Interface changes in a minibinder against a bacterial LysM domain-containing protein

The target, a bacterial LysM domain-containing protein, is represented by this sequence: MGLQDKYKAVIDAATAQGVSDLLVREQDGVLYIDGTAPSSNAKQQVWDVYESVNPDFRDSDVVMNLSVAAGGEESYTVKSGDNLSKIAKKYPGLSWKDIYEANTDKIKNPDLIQPGWELRIPQK

The starting design is an 85-residue minibinder: SPVFTKEFPVEKKSGEPLTARYEAYYDPKKRVFFARIELLDKNGNVQFTHDQLQPKKEVLSKKEAKELAKRVLEEFKKVVEKYLN

The two are predicted to dock like this:
Amino acid sequence: MGLQDKYKAVIDAATAQGVSDLLVREQDGVLYIDGTAPSSNAKQQVWDVYESVNPDFRDSDVVMNLSVAAGGEESYTVKSGDNLSKIAKKYPGLSWKDIYEANTDKIKNPDLIQPGWELRIPQK
Amino acid sequence: SPVFTKEFPVEKKSGEPLTARYEAYYDPKKRVFFARIELLDKNGNVQFTHDQLQPKKEVLSKKEAKELAKRVLEEFKKVVEKYLN
């Protein structure tokens, strides 16, 4: 049984949780599993499956590298005539407050946004 | 408690400053090394997290775990550079 077969449940969980840029490779008896999870919850689900396959981490044949990019959500470049409400309407389930709260580093007054700004669009 | 920590400034392509916070842990009973880096904005919100979990064949001394943590930090810096660019 190869390492990818042994840890198939982990690889399947990563796929099911929407892990992007998933890279699975084997080198010198170690399986490397790298990827970017869409959320911390998705990452935790993959970690939980790994712990179930390798309880107490008794085996040393896997290295896992998982990222979560909160700012890896879709971005939007502000256009002339935009306001946060108009921008939020482009994304179902999103309010202008969600955009504002994701961009407090740039937006001091939510009524005053500048063309050319790159705003984070959080996922809901 | 961590075997090694480090904070340092980094910057997005846009010019936005972030603080990188790196922490590494080693559990000698389980022989497991764990490292995390977080990139925080000025408000303390986490923009990016990268984790590594690495079981070891042998128990590492505190010195060995700290040296591993420093090597892993250099790997994590490359991951962070990709994210920032």
């Amino acid at each position: 049984m190869g390492l990818q077969d042994k840890y198939k449940a982990v690889i399947d969980a990563a796929t099911a949780q929407g892990v992007s840029d998933l890279l699975v490779r084997e080198q010198d008896g170690v399986l490397y599993i790298d990827g970017t999870a869409p959320s911390s919850n998705a990452k935790q689900q993959v970690w939980d499956v790994y712990e179930s396959v390798n309880p107490d981490f008794r085996d040393s044949d896997v290295v896992m590298n998982l990222s979560v990019a909160a700012g890896g959500e879709e971005s939007y470049t502000v256009k002339s005539g935009d306001n946060l409400s108009k921008i939020a309407k482009k994304y179902p389930g999103l309010s202008w407050k969600d955009i504002y709260e994701a961009n407090t580093d740039k937006i001091k007054n939510p009524d005053l946004i500048q063309p050319g700004w790159e705003l984070r669009i959080p996922q809901k | 408690s961590p075997v090694f920590t480090k904070e340092f400034p980094v910057e997005k392509k846009s010019g936005e400053p972030l603080t990188a916070r790196y922490e590494a842990y080693y559990d000698p009973k389980k022989r497991v090394f764990f490292a995390r880096i977080e990139l925080l904005d000025k408000n303390g919100n986490v923009q990016f997290t990268h984790d590594q979990l690495q079981p070891k064949k042998e128990v590492l001394s505190k010195k060995e775990a700290k040296e591993l943590a420093k090597r892993v930090l250099e790997e994590f810096k490359k991951v962070v550079e990709k994210y920032l660019n």

The site centres on target strand V62 to V68, flanked by helical residues K43, W47 and Y50 and a loop carrying F57. The binder's fourth strand pairs with it, forming backbone hydrogen bonds from Q47, T49, D51 and L53 to target A70, V68, L66 and M64, respectively. All structures and binding effects described here are predictions, not experimental findings.

Step 1. S14N, T49E, Q52N and K56P are evaluated together, and the predicted effect on binding is unfavorable. On the pairing strand, E49 adds a salt bridge to target K43 and a hydrogen bond to target S40. The shorter N52 still hydrogen-bonds to target N65 but no longer packs against it or V63. Loop positions 14 and 56 make little or no contact. No single change can be blamed, and the starting design remains the running best.

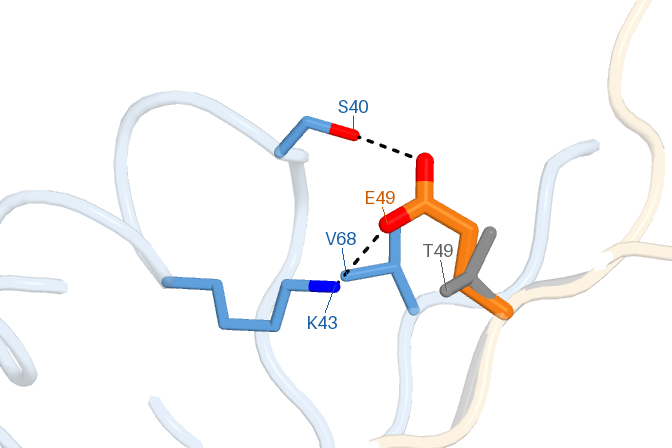
T49E, with the old side chain in gray, the new one in orange, and target S40, K43 and V68 in blue. Throughout, dashed lines are the polar contacts of just the one model drawn; the text goes by what most predictions agree on, which may be fewer bonds.

Step 2. Q52Y leaves the binder's predicted hold looser and is dropped. Like glutamine, tyrosine lies against target V63 and N65, though without the hydrogen bond to N65. These contacts do not establish the cause, but a rigid ring may fit this strand surface poorly.

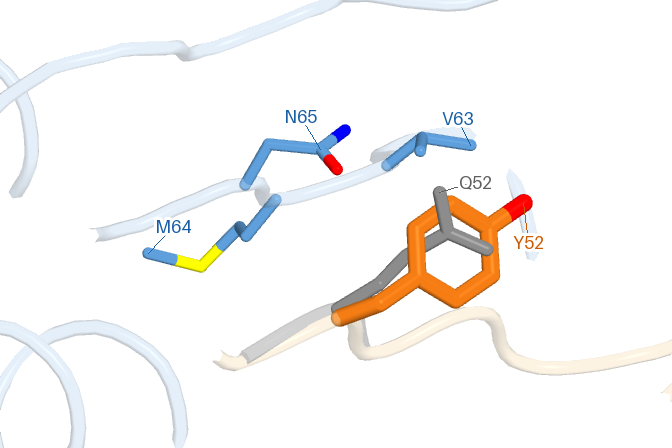
Q52Y beside target V63, M64 and N65.

Step 3. With T5V, S14N, K56F and V59P, computed binding holds steady, and the running best stands. Position 5 in the first strand and loop positions 14 and 59 have no lasting contact with the target, while residue 56 only grazes target S60 as either lysine or phenylalanine. Binder D51 loses its packing against target W47 without evident net cost.

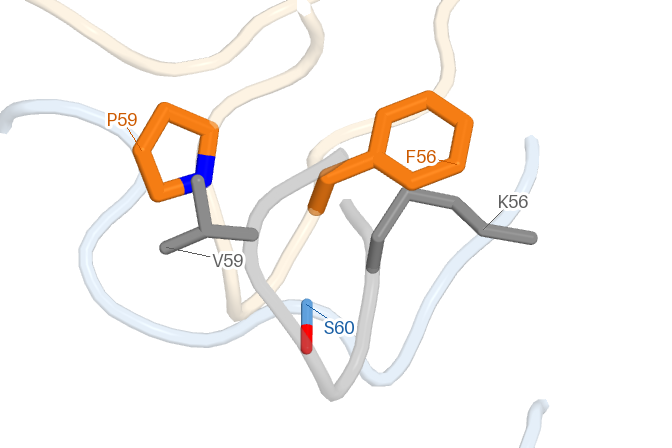
K56F and V59P, shown with target S60.

Step 4. K42E is predicted to be a neutral change and is not kept. This loop residue makes no stable target contact with either charge. The hydrogen bond from binder H50 to target N65 disappears, which suggests that it contributes little.

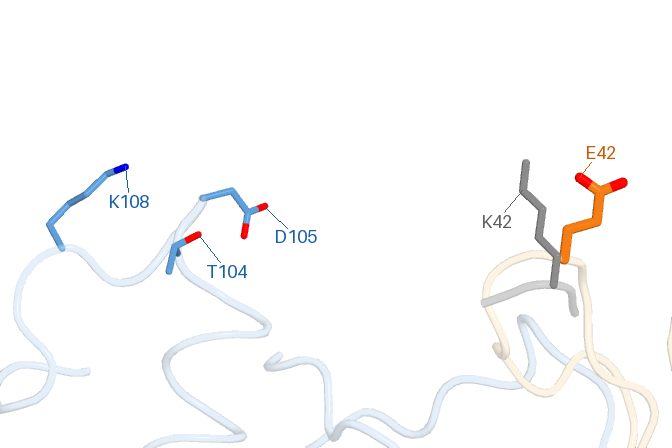
K42E, shown with target T104, D105 and K108.

Step 5. L53H, placed in the running best, appears in the prediction to favor binding and is carried forward. Histidine keeps leucine's backbone bond to target M64 and its place among target W47, Y50 and F57, and it adds a hydrogen bond to Y50. A compact polar ring plausibly suits this aromatic cluster because it can both pack and engage the tyrosine hydroxyl. The gain comes although binder K30 and D51 lose packing against target F57 and K43, respectively.

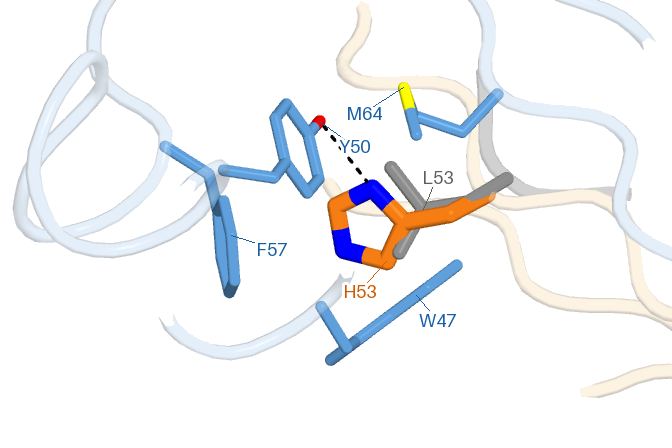
L53H among target W47, Y50, F57 and M64.

Step 6. K57R is predicted to preserve affinity, leaving the running best unchanged. Both side chains are positive and merely brush target S60 from a binder loop, so the interface scarcely differs.

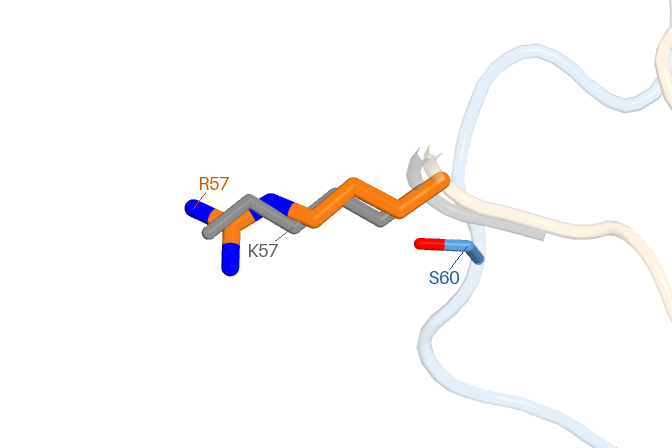
K57R, shown with target S60.

Step 7. Q52R receives a favorable prediction and joins the running best. Arginine retains the packing against target V63 and N65 while giving up glutamine's hydrogen bond to N65, so that bond seems dispensable. No new contact explains the gain, although a long, flexible side chain may settle along the strand better than asparagine or tyrosine.

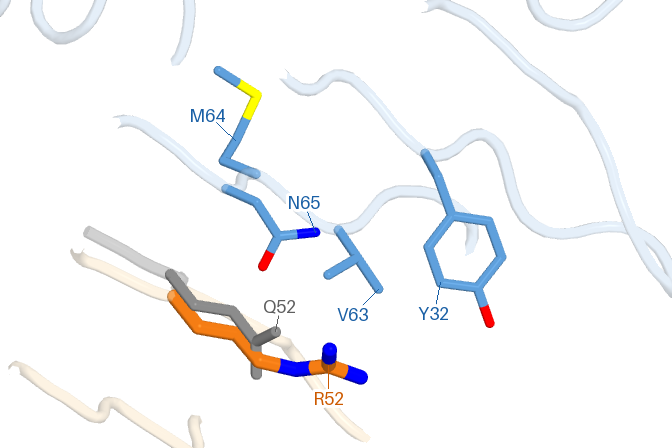
Q52R beside target Y32, V63, M64 and N65.

Step 8. D51Q leaves the modelled hold far looser and is discarded. Aspartate forms a salt bridge with target K43 and a backbone bond with target L66. With neutral glutamine both vanish, and the binder shifts so that residue 51 meets target V19, D21 and L22 instead. The charge pair probably helps to secure the strand in its original position.

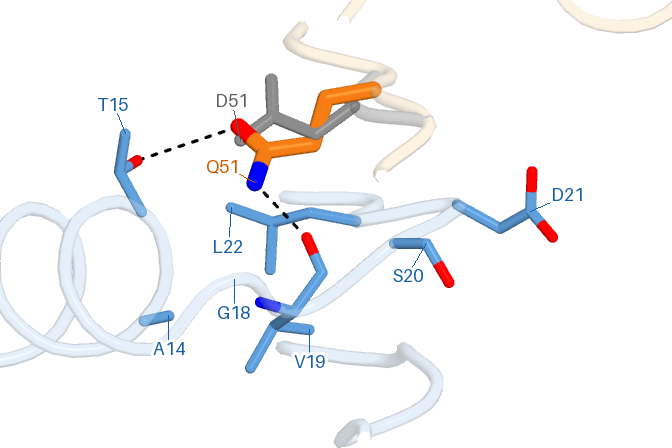
D51Q near target V19, D21 and L22, with the old binder laid onto the new pose.

Step 9. With K30R, R31K, H53G and Q54L, predicted binding deteriorates sharply, and the set is rejected. Beforehand, binder K30 skims target F57, R31 bonds to the backbone of target R58, and Q54 rests on target V63. The variant cannot be placed reliably, so its contacts are unknown. Glycine removes the ring at 53 and tends to destabilize strands, making it a plausible but unproven cause.

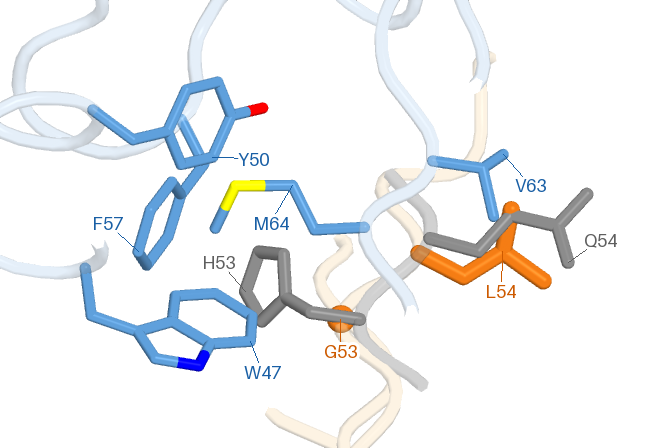
H53G and Q54L, shown with target W47, Y50, F57, V63 and M64.

Step 10. K30R alone is expected to be neutral for binding and is not retained. Lysine in this loop lightly touches target F57, and arginine adds only a similarly faint contact with target D56. This change by itself is therefore unlikely to explain the preceding loss.

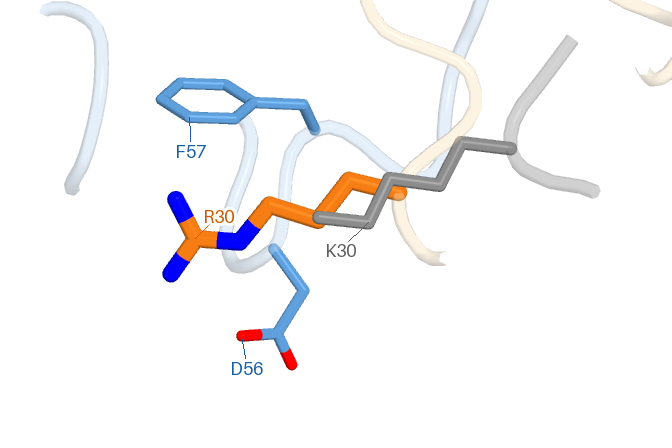
K30R beside target D56 and F57.

Step 11. E11K, Y22F, E23R and Q47R together appear favorable to modelled binding, and all are carried forward. In the second strand, R23 lies against target K124 and hydrogen-bonds to its backbone, where glutamate had no persistent contact. R47 loses glutamine's backbone bond to target A70 and only skirts target V68 to G71. Positions 11 and 22 stay off the interface. The reach of R23 may supply the gain, but its effect is not isolated.

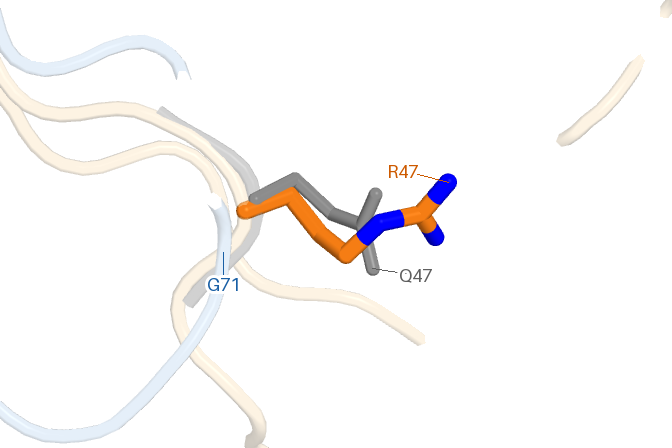
Q47R near target G71, with the old binder laid onto the new pose.

Step 12. H50Y is predicted to reduce affinity greatly and is dropped. On the pairing strand, histidine packs against target N65 and hydrogen-bonds to target S67. Tyrosine touches both but makes its hydrogen bond to target D34 instead. The longer side chain may overshoot S67, and the new bond apparently does not compensate.

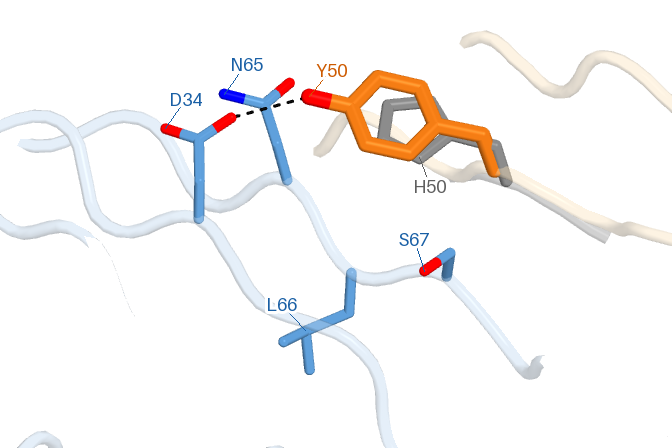
H50Y beside target D34, N65, L66 and S67.

Step 13. For V46T the computed verdict is neutral, so valine stays. Threonine keeps this loop's backbone bond to target G72 and adds a hydrogen bond to target Q123. Such a bond may gain little because it replaces bonds that both partners could make with water.

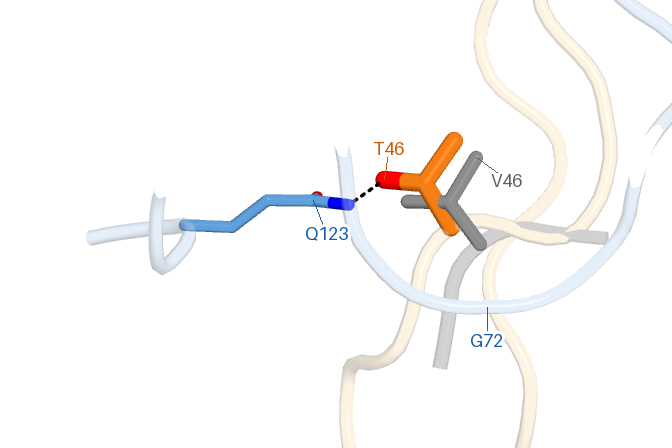
V46T beside target G72 and Q123.

Step 14. H53Y leaves the predicted hold much looser and is not kept. Tyrosine retains contact with target W47 and M64 but loses the packing against target Y50 and F57, along with the hydrogen bond to Y50. Binder V32 and P55 also part from F57, and new contacts, including a salt bridge from binder K30 to target E51, do not offset the losses. The larger ring seems too bulky to sit as histidine does.

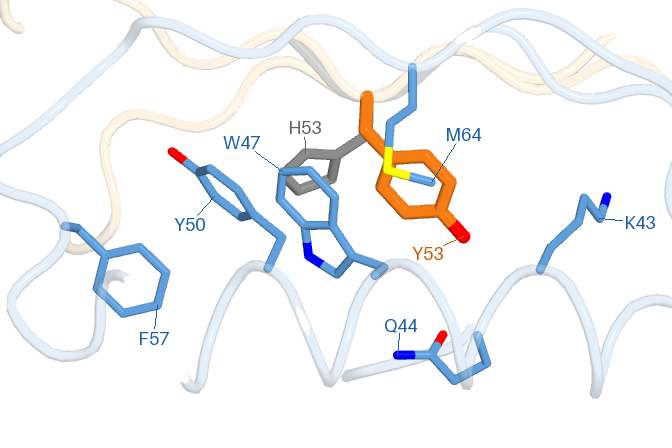
H53Y among target W47, Y50, F57 and M64.

Step 15. With H53L, which restores the starting residue, computed binding falls steeply, and histidine remains. Leucine packs against target W47, Y50 and M64, but it loses F57 and cannot hydrogen-bond to Y50. Hydrophobic packing alone thus seems a poor substitute. The loss exceeds the gain in step 5, perhaps because the rest of the binder has since changed.

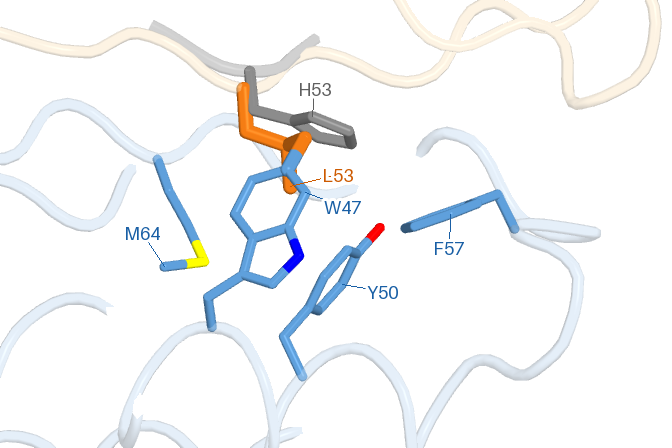
H53L among target W47, Y50, F57 and M64.

Step 16. D51Y is expected to make a weaker binder and is set aside. Tyrosine keeps the backbone bond to target L66 and rests against target K43, but the salt bridge is gone. Binder R36 no longer sits near the like charge of K43, yet this does not rescue the design. As in step 8, the negative charge appears to matter.

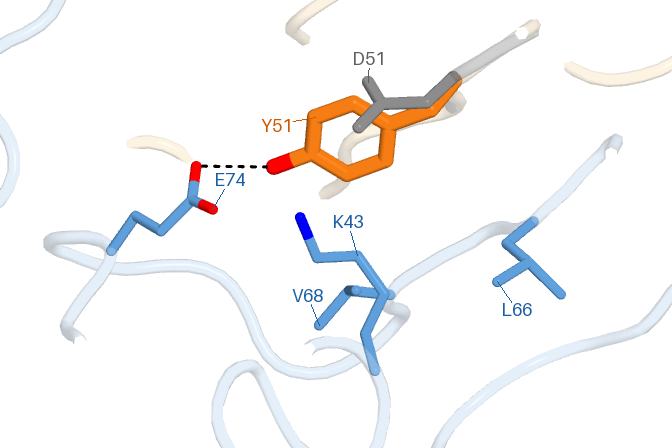
D51Y beside target K43, L66, V68 and E74.

Step 17. F48D, H50M, H53N and Y83H, introduced together, are strongly unfavorable to predicted binding and are rejected. They replace the rings that meet target S67, N65 and the aromatic cluster, whereas binder Y83 lies in a helix outside the interface. No dependable bound arrangement emerges, so the loss cannot be divided among the changes.

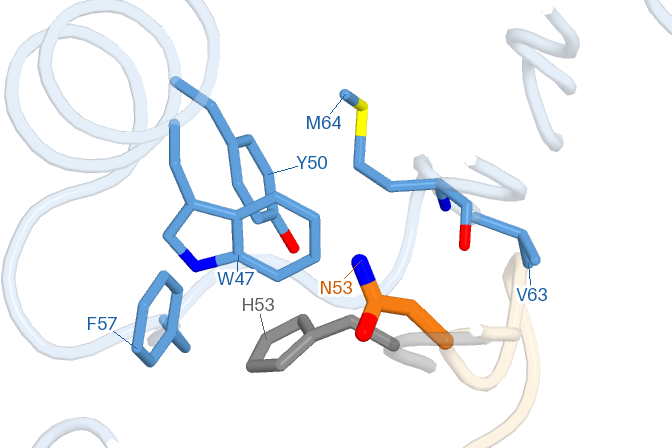
H53N near target W47, Y50, F57 and M64, with the variant laid onto the earlier design's pose.

The best design overall is that of step 11, which carries E11K, Y22F, E23R, Q47R, Q52R and L53H and is predicted to bind far better than the start. Its sequence is: SPVFTKEFPVKKKSGEPLTARFRAYYDPKKRVFFARIELLDKNGNVRFTHDRHQPKKEVLSKKEAKELAKRVLEEFKKVVEKYLN

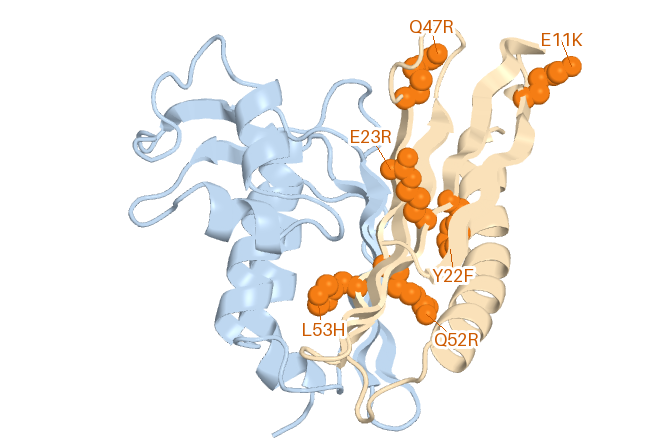
The final complex, with the target in pale blue, the binder in pale orange, and side chains that differ from the start as orange spheres.

The predictions favor a binder whose positions 49, 51 and 53 pair through the backbone with target V68, L66 and M64. Along that strand they prefer histidine at 53 to pack among target W47, Y50 and F57 and bond to Y50, aspartate at 51 to meet target K43, histidine at 50 to bond to target S67, and a long, flexible arginine at 52 over target V63. Binder F48, Q54, P55 and V32 supply the surrounding packing, and R23 extends the interface to target K124, although their separate contributions are untested.

The predictions disfavor removing the charge at binder position 51, placing tyrosine anywhere from 50 to 53, and returning to leucine at 53. Changes in the binder's peripheral loops offer little expected gain in affinity, even when they add a hydrogen bond.